Designing a minibinder for a bacterial DUF3788 domain-containing protein

The target is a bacterial DUF3788 domain-containing protein, and the starting design is a helical minibinder of 78 residues. Every structure and outcome here is computed, not measured.

Target: MERPLLNDPNLPPDTVVLKKTLGRSHAAYEALAAGASGAGLEMSWRYYNDGKAWLCKVTHKKKTVFWLSVWDGLFKIGFHFTEKTRTGVAELDIDANIKSTFARAQAVGKLVSLGLDVRKKSQVRDVLTLAEYKKSLK

Starting design: MDEKIKKAVEEFLKNRKEYSIFELIELIAAILGQVPDKKEAKKFYDYLKKALKDDPDSDDILDILEDLYDDIKDDDDD

Here is the predicted structure of the unmutated complex.
């Protein structure tokens, strides 16, 4: 059974919990939080009983831009695009490996997922570029 | 409603507590994505929402459902 860390509904992910769990990747999380705030994004943590994990929903004007989950020493970013909107990802100024991996992703129904494993602060720029693109679609 | 979609929803509801949060997201996305157009997508959204609201422990799944439907709904300006 594979699920994110932070599985205790009584232990909300505060700075202490996140620093302990993320370790060296906590600096990347802080950079993302600062960049998201500067982009007008709201980060909201919630415990999901049906998945037994805390997840962070990152929104703009109540529309979800991406999801964030915490794992041992990293955090994972999840975006959803449609077959129509996935094409713009190829045009973004982001790591070519992200674009090539996503180009091969199979849609599930009308949605296609873009996932990123983030460990380093240098990766945050690409997350924010993707977030700005997703934010612009509505 | 397509009987394949109804069966998929029934299997999801039967087994929902055995899935990880990522599997739940993917399964809900698959159910929502089976519909051919926006008007049918709204019918399936309403069906899923009603089915989930009959379960008193469904608030988290409803949150995911509404989130994923918003992505599909907003991509409809063809």
């Amino acid at each position: 059974m594979e699920r994110p860390l932070l599985n205790d509904p009584n232990l909300p992910p505060d700075t202490v919990v996140l620093k302990k769990t993320l370790g060296r990747s906590h600096a990347a999380y802080e950079a993302l939080a600062a960049g998201a705030s500067g982009a007008g994004l709201e980060m909201s943590w919630r415990y999901y009983n049906d998945g037994k994990a805390w997840l962070c929903k990152v929104t703009h004007k109540k529309k979800t831009v991406f999801w964030l989950s915490v794992w041992d020493g990293l955090f994972k970013i999840g975006f959803h695009f449609t077959e129509k909107t996935r094409t713009g990802v190829a045009e973004l100024d982001i790591d070519a490996n992200i674009k090539s991996t996503f180009a091969r992703a199979q849609a599930v129904g009308k949605l296609v997922s873009l996932g990123l494993d983030v460990r380093k602060k240098s990766q945050v720029r690409d997350v924010l570029t993707l977030a700005e693109y997703k934010k612009s679609l509505k | 409603m397509d009987e394949k979609i109804k069966k998929a929803v029934e299997e999801f509801l039967k087994n929902r507590k055995e899935y990880s949060i990522f599997e739940l997201i993917e399964l809900i996305a698959a159910i929502l994505g089976q519909v051919p157009d926006k008007k049918e997508a709204k019918k399936f959204y309403d069906y899923l929402k009603k089915a989930l609201k009959d379960d008193p422990d469904s608030d988290d799944i409803l949150d995911i459902l509404e989130d994923l439907y918003d992505d599909i709904k907003d991509d409809d300006d063809d």

The binder rests mainly on two helices. From its helix 2, Ile21 and Phe22 lie against the target's Pro4 and nearby strands. Its acidic helix 4 runs past the target's Arg46, Tyr48, Lys57, Trp67 and Lys134, and its tail reaches the target's Lys84.

This design is the first baseline, the best so far, against which the next is compared. Below, mutated residues always belong to the binder, and the partners they touch belong to the target.

Design 1. The mutations are isoleucine 21 to proline, glutamate 26 to isoleucine, aspartate 37 to serine and aspartate 67 to serine. Ile21 packs against Pro4, Tyr48, Gly51 and Leu55, Glu26 hydrogen-bonds to Ser113, Asp37 grazes Lys110, and Asp67 hydrogen-bonds to Thr64 and Trp67. The design ranks about level with the baseline, which stays. Pro21 keeps Gly51 and Leu55 and adds Ala53, while Ser67 bonds to Lys57 and Thr64, so new contacts may offset lost ones.

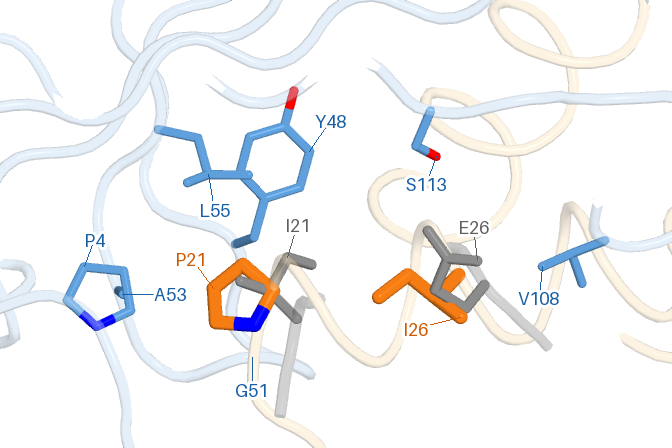
Isoleucine 21 to proline and glutamate 26 to isoleucine, with old side chains gray, new ones orange, and target residues, including Tyr48, Leu55 and Ser113, blue. Here and below, any dashes link polar atoms that lie close in one sampled model; the description keeps to bonds found in a majority of the models.

Design 2. Serine 20 to threonine comes with phenylalanine 22 to glycine. Ser20 brushes Glu2 and Gly51, and Phe22 lies on Pro4 and Trp71. The ranking is essentially unchanged, and neither mutation is kept. Thr20 packs against Met1 and Arg3, possibly compensating for the lost ring.

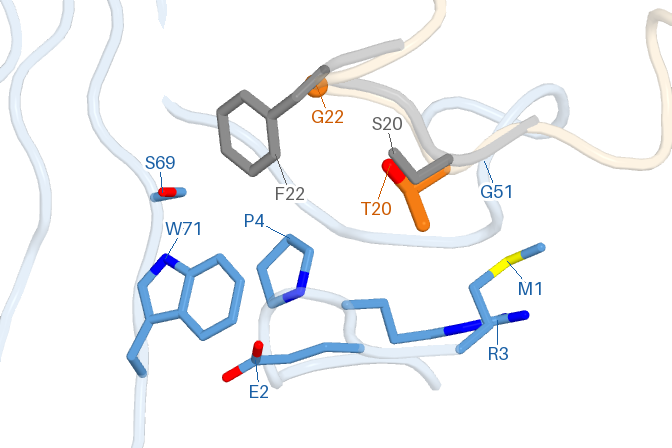
Serine 20 to threonine and phenylalanine 22 to glycine, with target Met1, Arg3, Pro4 and Trp71.

Design 3. This combines proline 36 to phenylalanine, aspartate 57 to asparagine, isoleucine 64 to leucine and leucine 68 to phenylalanine. Pro36 and Asp57 only skim Lys110 and Asp50, respectively, whereas Ile64 rests on Tyr48 and Leu68 on His80 and Leu111. The result is a poorer predicted binder and is dropped. No reliable pose emerges, so contacts cannot explain why.

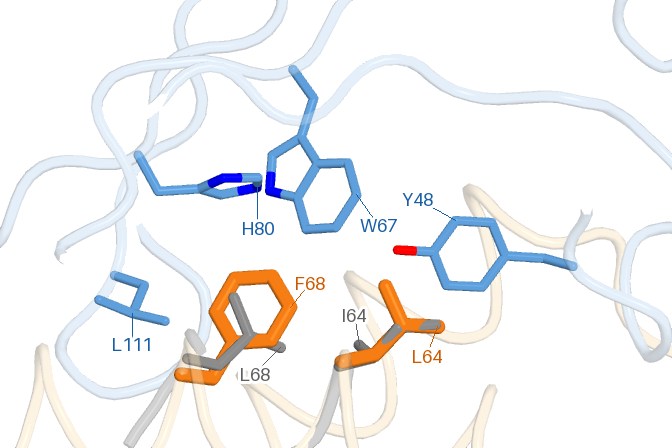
Leucine 68 to phenylalanine and isoleucine 64 to leucine, with target Tyr48, His80 and Leu111.

Design 4. The mutations are glutamate 26 to glutamine, aspartate 37 to threonine, aspartate 60 to glutamate and aspartate 63 to tyrosine. Glu26 bonds to Ser113 and Asp37 grazes Lys110. Both Asp60 and Asp63 form salt bridges with Arg46, and Asp63 also engages Lys57 and Tyr48. The design scores far below the baseline and is discarded. Its placement is uncertain, but tyrosine cannot supply Asp63's charge, which may contribute.

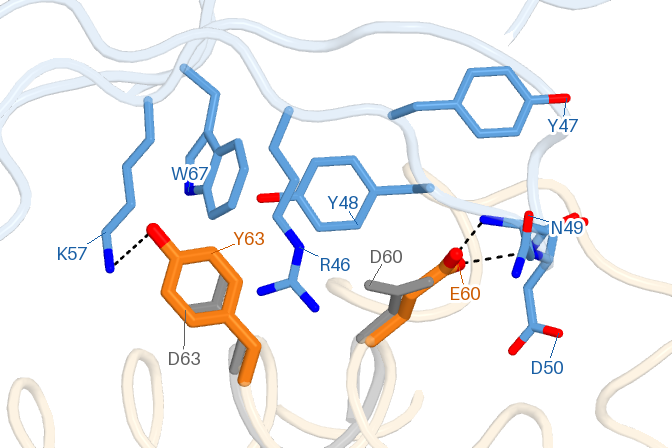
Aspartate 60 to glutamate and aspartate 63 to tyrosine, with target Arg46, Tyr48 and Lys57.

Design 5. Alanine 30 to leucine accompanies aspartate 75 to glutamate. Ala30 just reaches Val108, while Asp75 hydrogen-bonds to Thr82 and lies against Lys84. The design scores about the same, so the baseline stands. Leu30 packs on Val108 but Glu75 loses the hydrogen bond, perhaps an even trade.

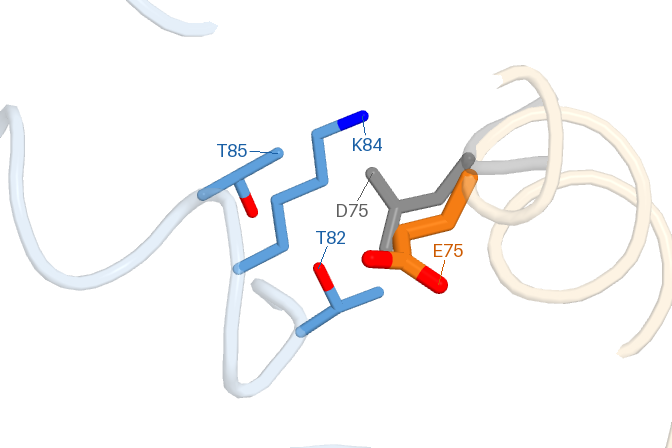
Aspartate 75 to glutamate, with target Thr82 and Lys84.

Design 6. Isoleucine 21 to methionine is paired with aspartate 63 to alanine. Ile21 sits among Pro4, Tyr48, Gly51 and Leu55, and Asp63 bridges Arg46 and Lys57. The pair underperforms in silico and is set aside. The model finds no convincing pose, and disturbing either well-connected residue could be responsible.

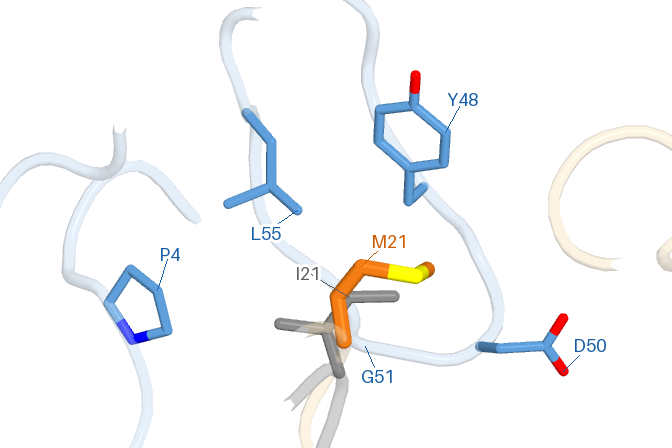
Isoleucine 21 to methionine, with target Pro4, Tyr48 and Leu55.

Design 7. Serine 20 to threonine appears with leucine 27 to glycine. Ser20 brushes Glu2 and Gly51, and Leu27 has no persistent partner. This is a far better predicted binder and becomes the baseline. Thr20 again meets Met1 and Arg3, while Gly27 makes no lasting contact. Elsewhere, binder Ile21 gains Ala53, binder Glu26 trades Ser113 for Val108, and binder Asp57 bonds to Asn49. Thr20 brought no net gain in design 2, so removing the leucine may help helix 2 settle, though neither mutation is tested alone.

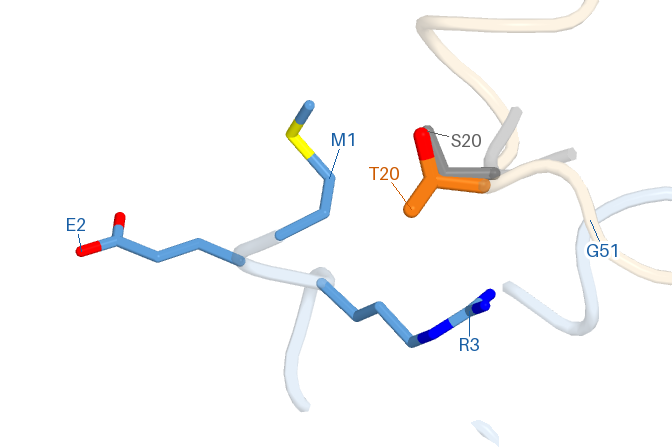
Serine 20 to threonine, with target Met1, Glu2 and Arg3.

Design 8. The mutations are aspartate 59 to glutamine and aspartate 71 to asparagine. Asp59 makes a backbone hydrogen bond with Arg46, and Asp71 a salt bridge with Lys134. The design ties approximately with the baseline and is not retained. Asn71 hydrogen-bonds to Lys134 and packs on Leu111, suggesting that charge is optional here. Gln59 hardly reaches Arg46, and binder Asp63 loses its bonds to Tyr48 and Lys57.

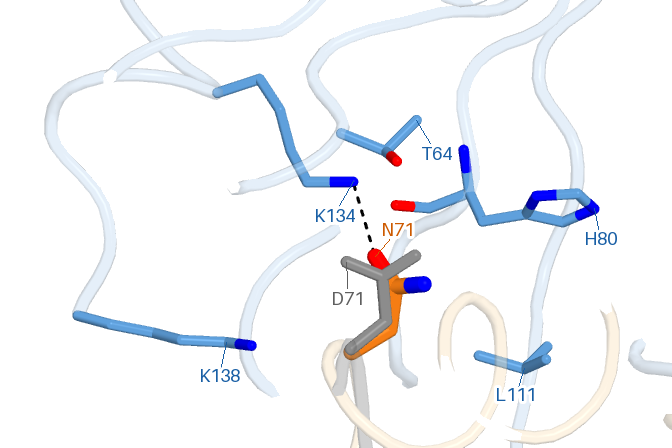
Aspartate 71 to asparagine, with target Leu111 and Lys134.

Design 9. This brings together alanine 29 to methionine, aspartate 60 to glycine, aspartate 67 to serine and aspartate 71 to asparagine. Ala29 skims Val108 and Leu111, while Asp60, Asp67 and Asp71 pair with Arg46, Lys57 and Lys134, respectively. The design ranks much as the baseline does and is not adopted. Met29 packs against His80, Val108 and Leu111, Gly60 bonds through its backbone to Asp50, and Ser67 and Asn71 keep hydrogen bonds. These contacts plausibly balance the lost salt bridges.

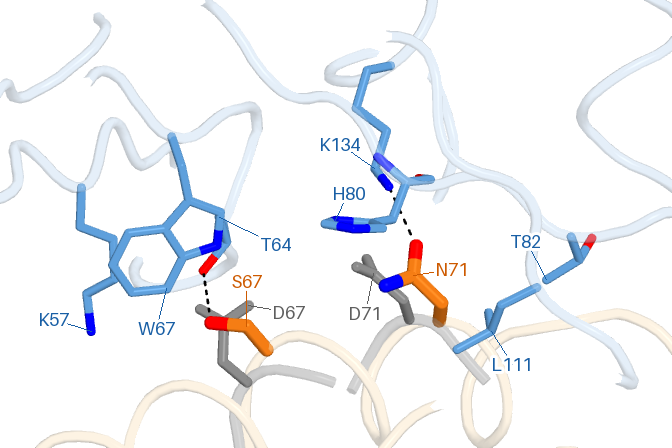
Aspartate 67 to serine and aspartate 71 to asparagine, with target Thr64, Trp67 and Lys134.

Design 10. The mutations are glutamate 18 to tryptophan, alanine 29 to valine, aspartate 59 to glutamine and aspartate 63 to glutamate. Glu18 grazes Arg3, Ala29 skims Val108 and Leu111, Asp59 bonds to Arg46, and Asp63 holds Arg46, Tyr48 and Lys57. The design ranks far worse and is rejected. No trustworthy pose results. Glutamate preserves the charge at position 63, so length may matter too, although the other mutations cloud that reading.

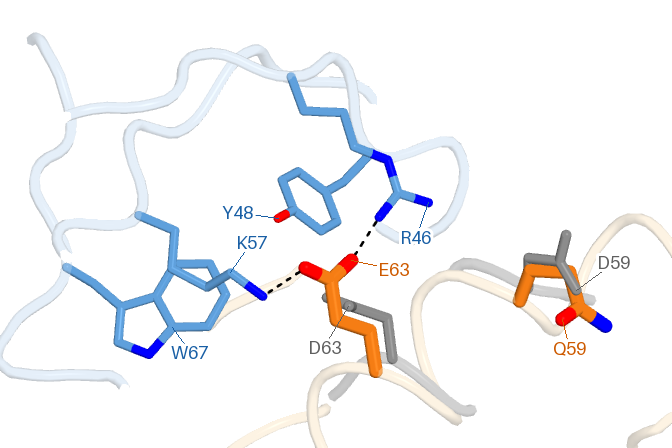
Aspartate 63 to glutamate and aspartate 59 to glutamine, with target Arg46, Tyr48 and Lys57.

Design 11. Here we have isoleucine 21 to methionine, phenylalanine 22 to leucine, glutamate 26 to glutamine and aspartate 67 to phenylalanine. Ile21 and Phe22 cover the patch around Pro4, Glu26 touches Val108, and Asp67 bonds to Lys57, Thr64 and Trp67. A much poorer predicted binder results, and the baseline holds. Met21 now meets Tyr48 and Trp67, Leu22 leaves Pro4 and Trp71, and Phe67 packs on Thr64 and Lys134 without polar bonds. The binder appears to have slipped.

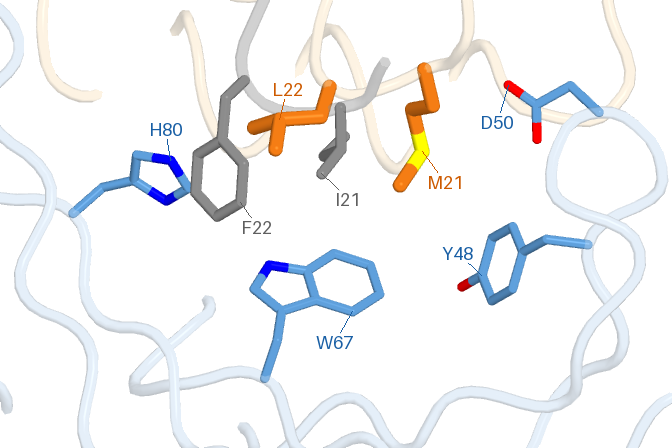
Isoleucine 21 to methionine and phenylalanine 22 to leucine, with the old binder overlaid on the new pose beside target Tyr48, Trp67 and His80.

Design 12. This combines glutamate 18 to tryptophan, glycine 33 to threonine, aspartate 70 to glutamine and aspartate 78 to tyrosine. The first three lightly touch Arg3, Gly109 and Lys63, respectively, while Asp78 pairs with Lys84. The design underperforms badly in silico and is dropped. Of the new residues, only Thr33 keeps a partner, Gly109. The lost tail salt bridge may matter, as may looser packing by binder Thr20 and Ile21.

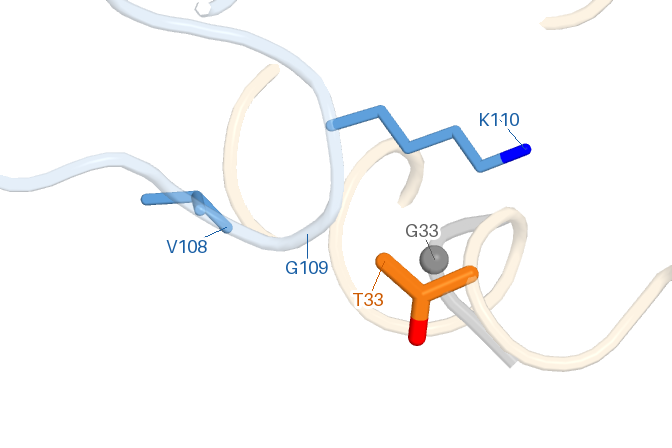
Glycine 33 to threonine, with target Val108, Gly109 and Lys110.

Design 13. Isoleucine 21 to valine comes with aspartate 74 to alanine. Ile21 contacts Pro4, Tyr48, Gly51, Ala53 and Leu55, while Asp74 pairs with Lys63 and rests on Lys138. The design scores well below the baseline, which remains. Val21 retains only Leu55, and Ala74 scarcely reaches Lys138. Since proline was tolerated at position 21 in design 1, smaller size alone is probably not the explanation.

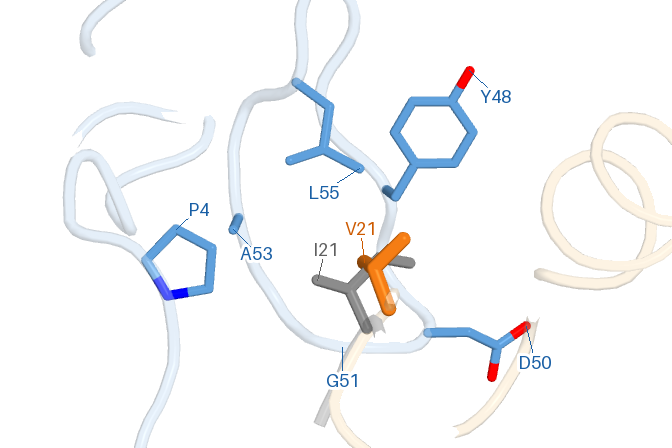
Isoleucine 21 to valine, with target Pro4, Tyr48 and Leu55.

Design 14. The mutations are isoleucine 25 to phenylalanine, aspartate 70 to glutamine, aspartate 71 to asparagine and aspartate 74 to asparagine. Ile25 brushes Leu55 and His80, Asp70 grazes Lys63, and Asp71 and Asp74 pair with Lys134 and Lys63, respectively. The design outperforms the baseline in silico and replaces it. Phe25 packs against Leu55, Trp67 and His80, Asn71 bonds to Lys134, and Asn74 to the backbone of Lys138, while Gln70 stays peripheral. The ring plausibly fills space that isoleucine left open, but its contribution is not isolated.

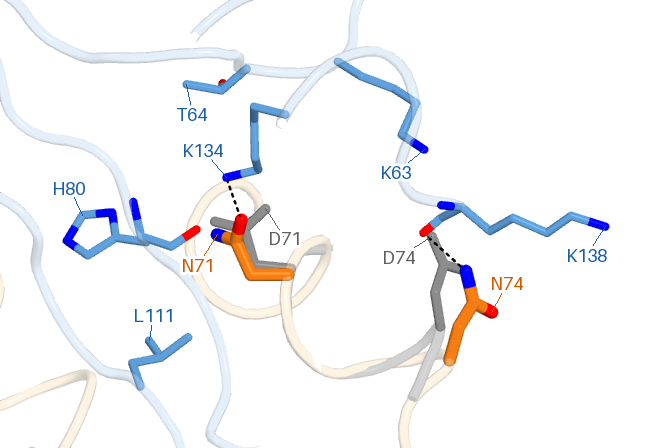
Aspartate 71 to asparagine and aspartate 74 to asparagine, with target Lys63, Lys134 and Lys138.

Design 15. Aspartate 59 to glutamine is paired with aspartate 60 to glycine. Asp59 bonds through its backbone to Arg46, and Asp60 engages Arg46, Tyr48 and Asn49. The design ranks better, and both mutations carry forward. Gln59 lies against Arg46 and Tyr48, while the backbones of binder Gly60 and Ile61 hydrogen-bond to Asp50. Removing acids may let the start of helix 4 approach this acidic loop. Neither mutation brought a net gain in designs 8 and 9, so context seems to matter.

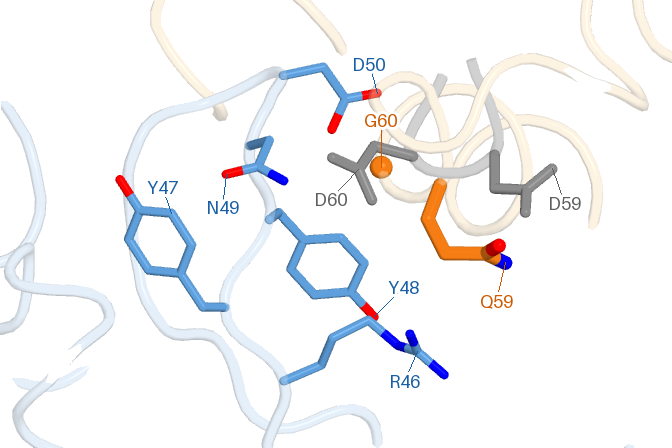
Aspartate 60 to glycine and aspartate 59 to glutamine, with target Arg46, Tyr48 and Asp50.

Design 16. Alanine 30 to lysine accompanies isoleucine 72 to valine. Ala30 grazes Val108, and Ile72 rests on Leu111. The ranking hardly moves, and the baseline stays. Lys30 packs on Val108 and Val72 on Lys110 and Leu111, perhaps offset by binder Asp76 losing its salt bridge to Lys138.

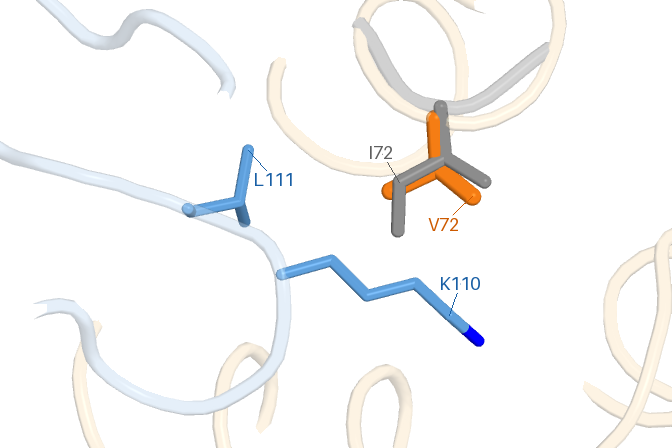
Isoleucine 72 to valine, with target Lys110 and Leu111.

Design 17. The mutations are phenylalanine 22 to tyrosine and aspartate 63 to phenylalanine. Phe22 lies on Pro4 and Trp71, and Asp63 bonds to Tyr48 and Lys57. The design ranks far worse and is discarded. Tyr22 keeps Trp71 and bonds to Ser69 but leaves Pro4. Phe63 packs on Tyr48 and Trp67, which probably cannot make up for the lost polar bonds.

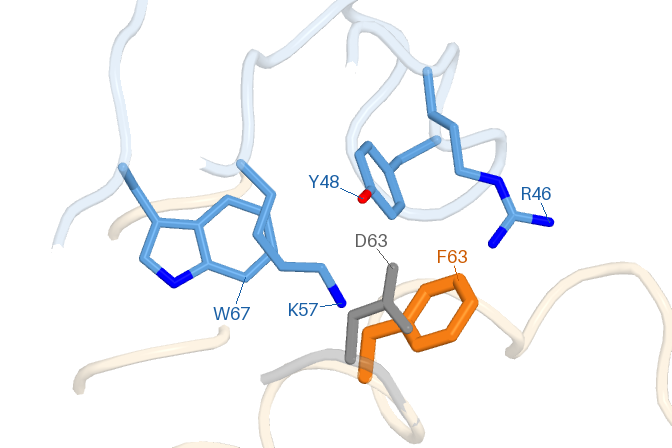
Aspartate 63 to phenylalanine, with target Tyr48, Lys57 and Trp67.

Design 15, which includes the mutations of designs 7 and 14, is the best overall. It is a far better predicted binder than the start, with a confidently modelled interface.

Final design: MDEKIKKAVEEFLKNRKEYTIFELFEGIAAILGQVPDKKEAKKFYDYLKKALKDDPDSQGILDILEDLYQNIKNDDDD

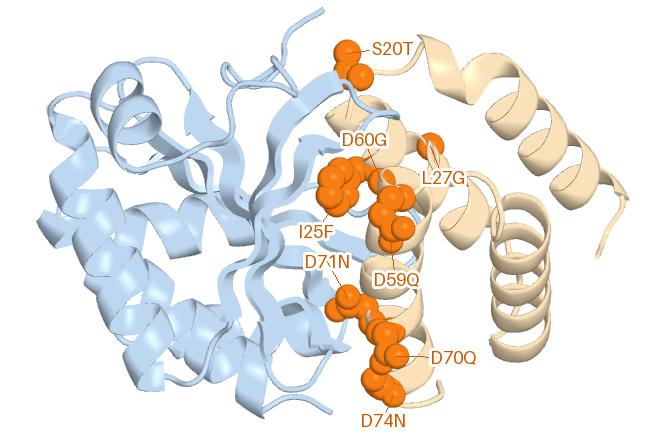
The final complex, with the target pale blue, the binder pale orange, and side chains that differ from the start as orange spheres.

The predictions favor a hydrophobic face on the binder's helix 2: isoleucine at 21 against the target's Pro4, Tyr48 and Leu55, and phenylalanine at 25 against its Trp67 and His80. They also favor binder Thr20 together with Gly27, though contacts explain this only partly.

On helix 4, they favor a short acid at 63, facing the target's Tyr48 and Lys57. Every design replacing it ranks worse, although always alongside other mutations. Binder Gln59 and Gly60 suit the target's Arg46 and Asp50, and a small polar residue at 67 suits its Thr64. Binder Leu68 and Ile72 cover the target's Leu111, neutral amides suffice at 71 and 74, and the acidic tail meets the target's Lys84.

The predictions argue against aromatic rings at binder positions 63 and 67, methionine or valine at 21, and losing the acid at 78. These cautions all come from combined mutations, so they remain inferences.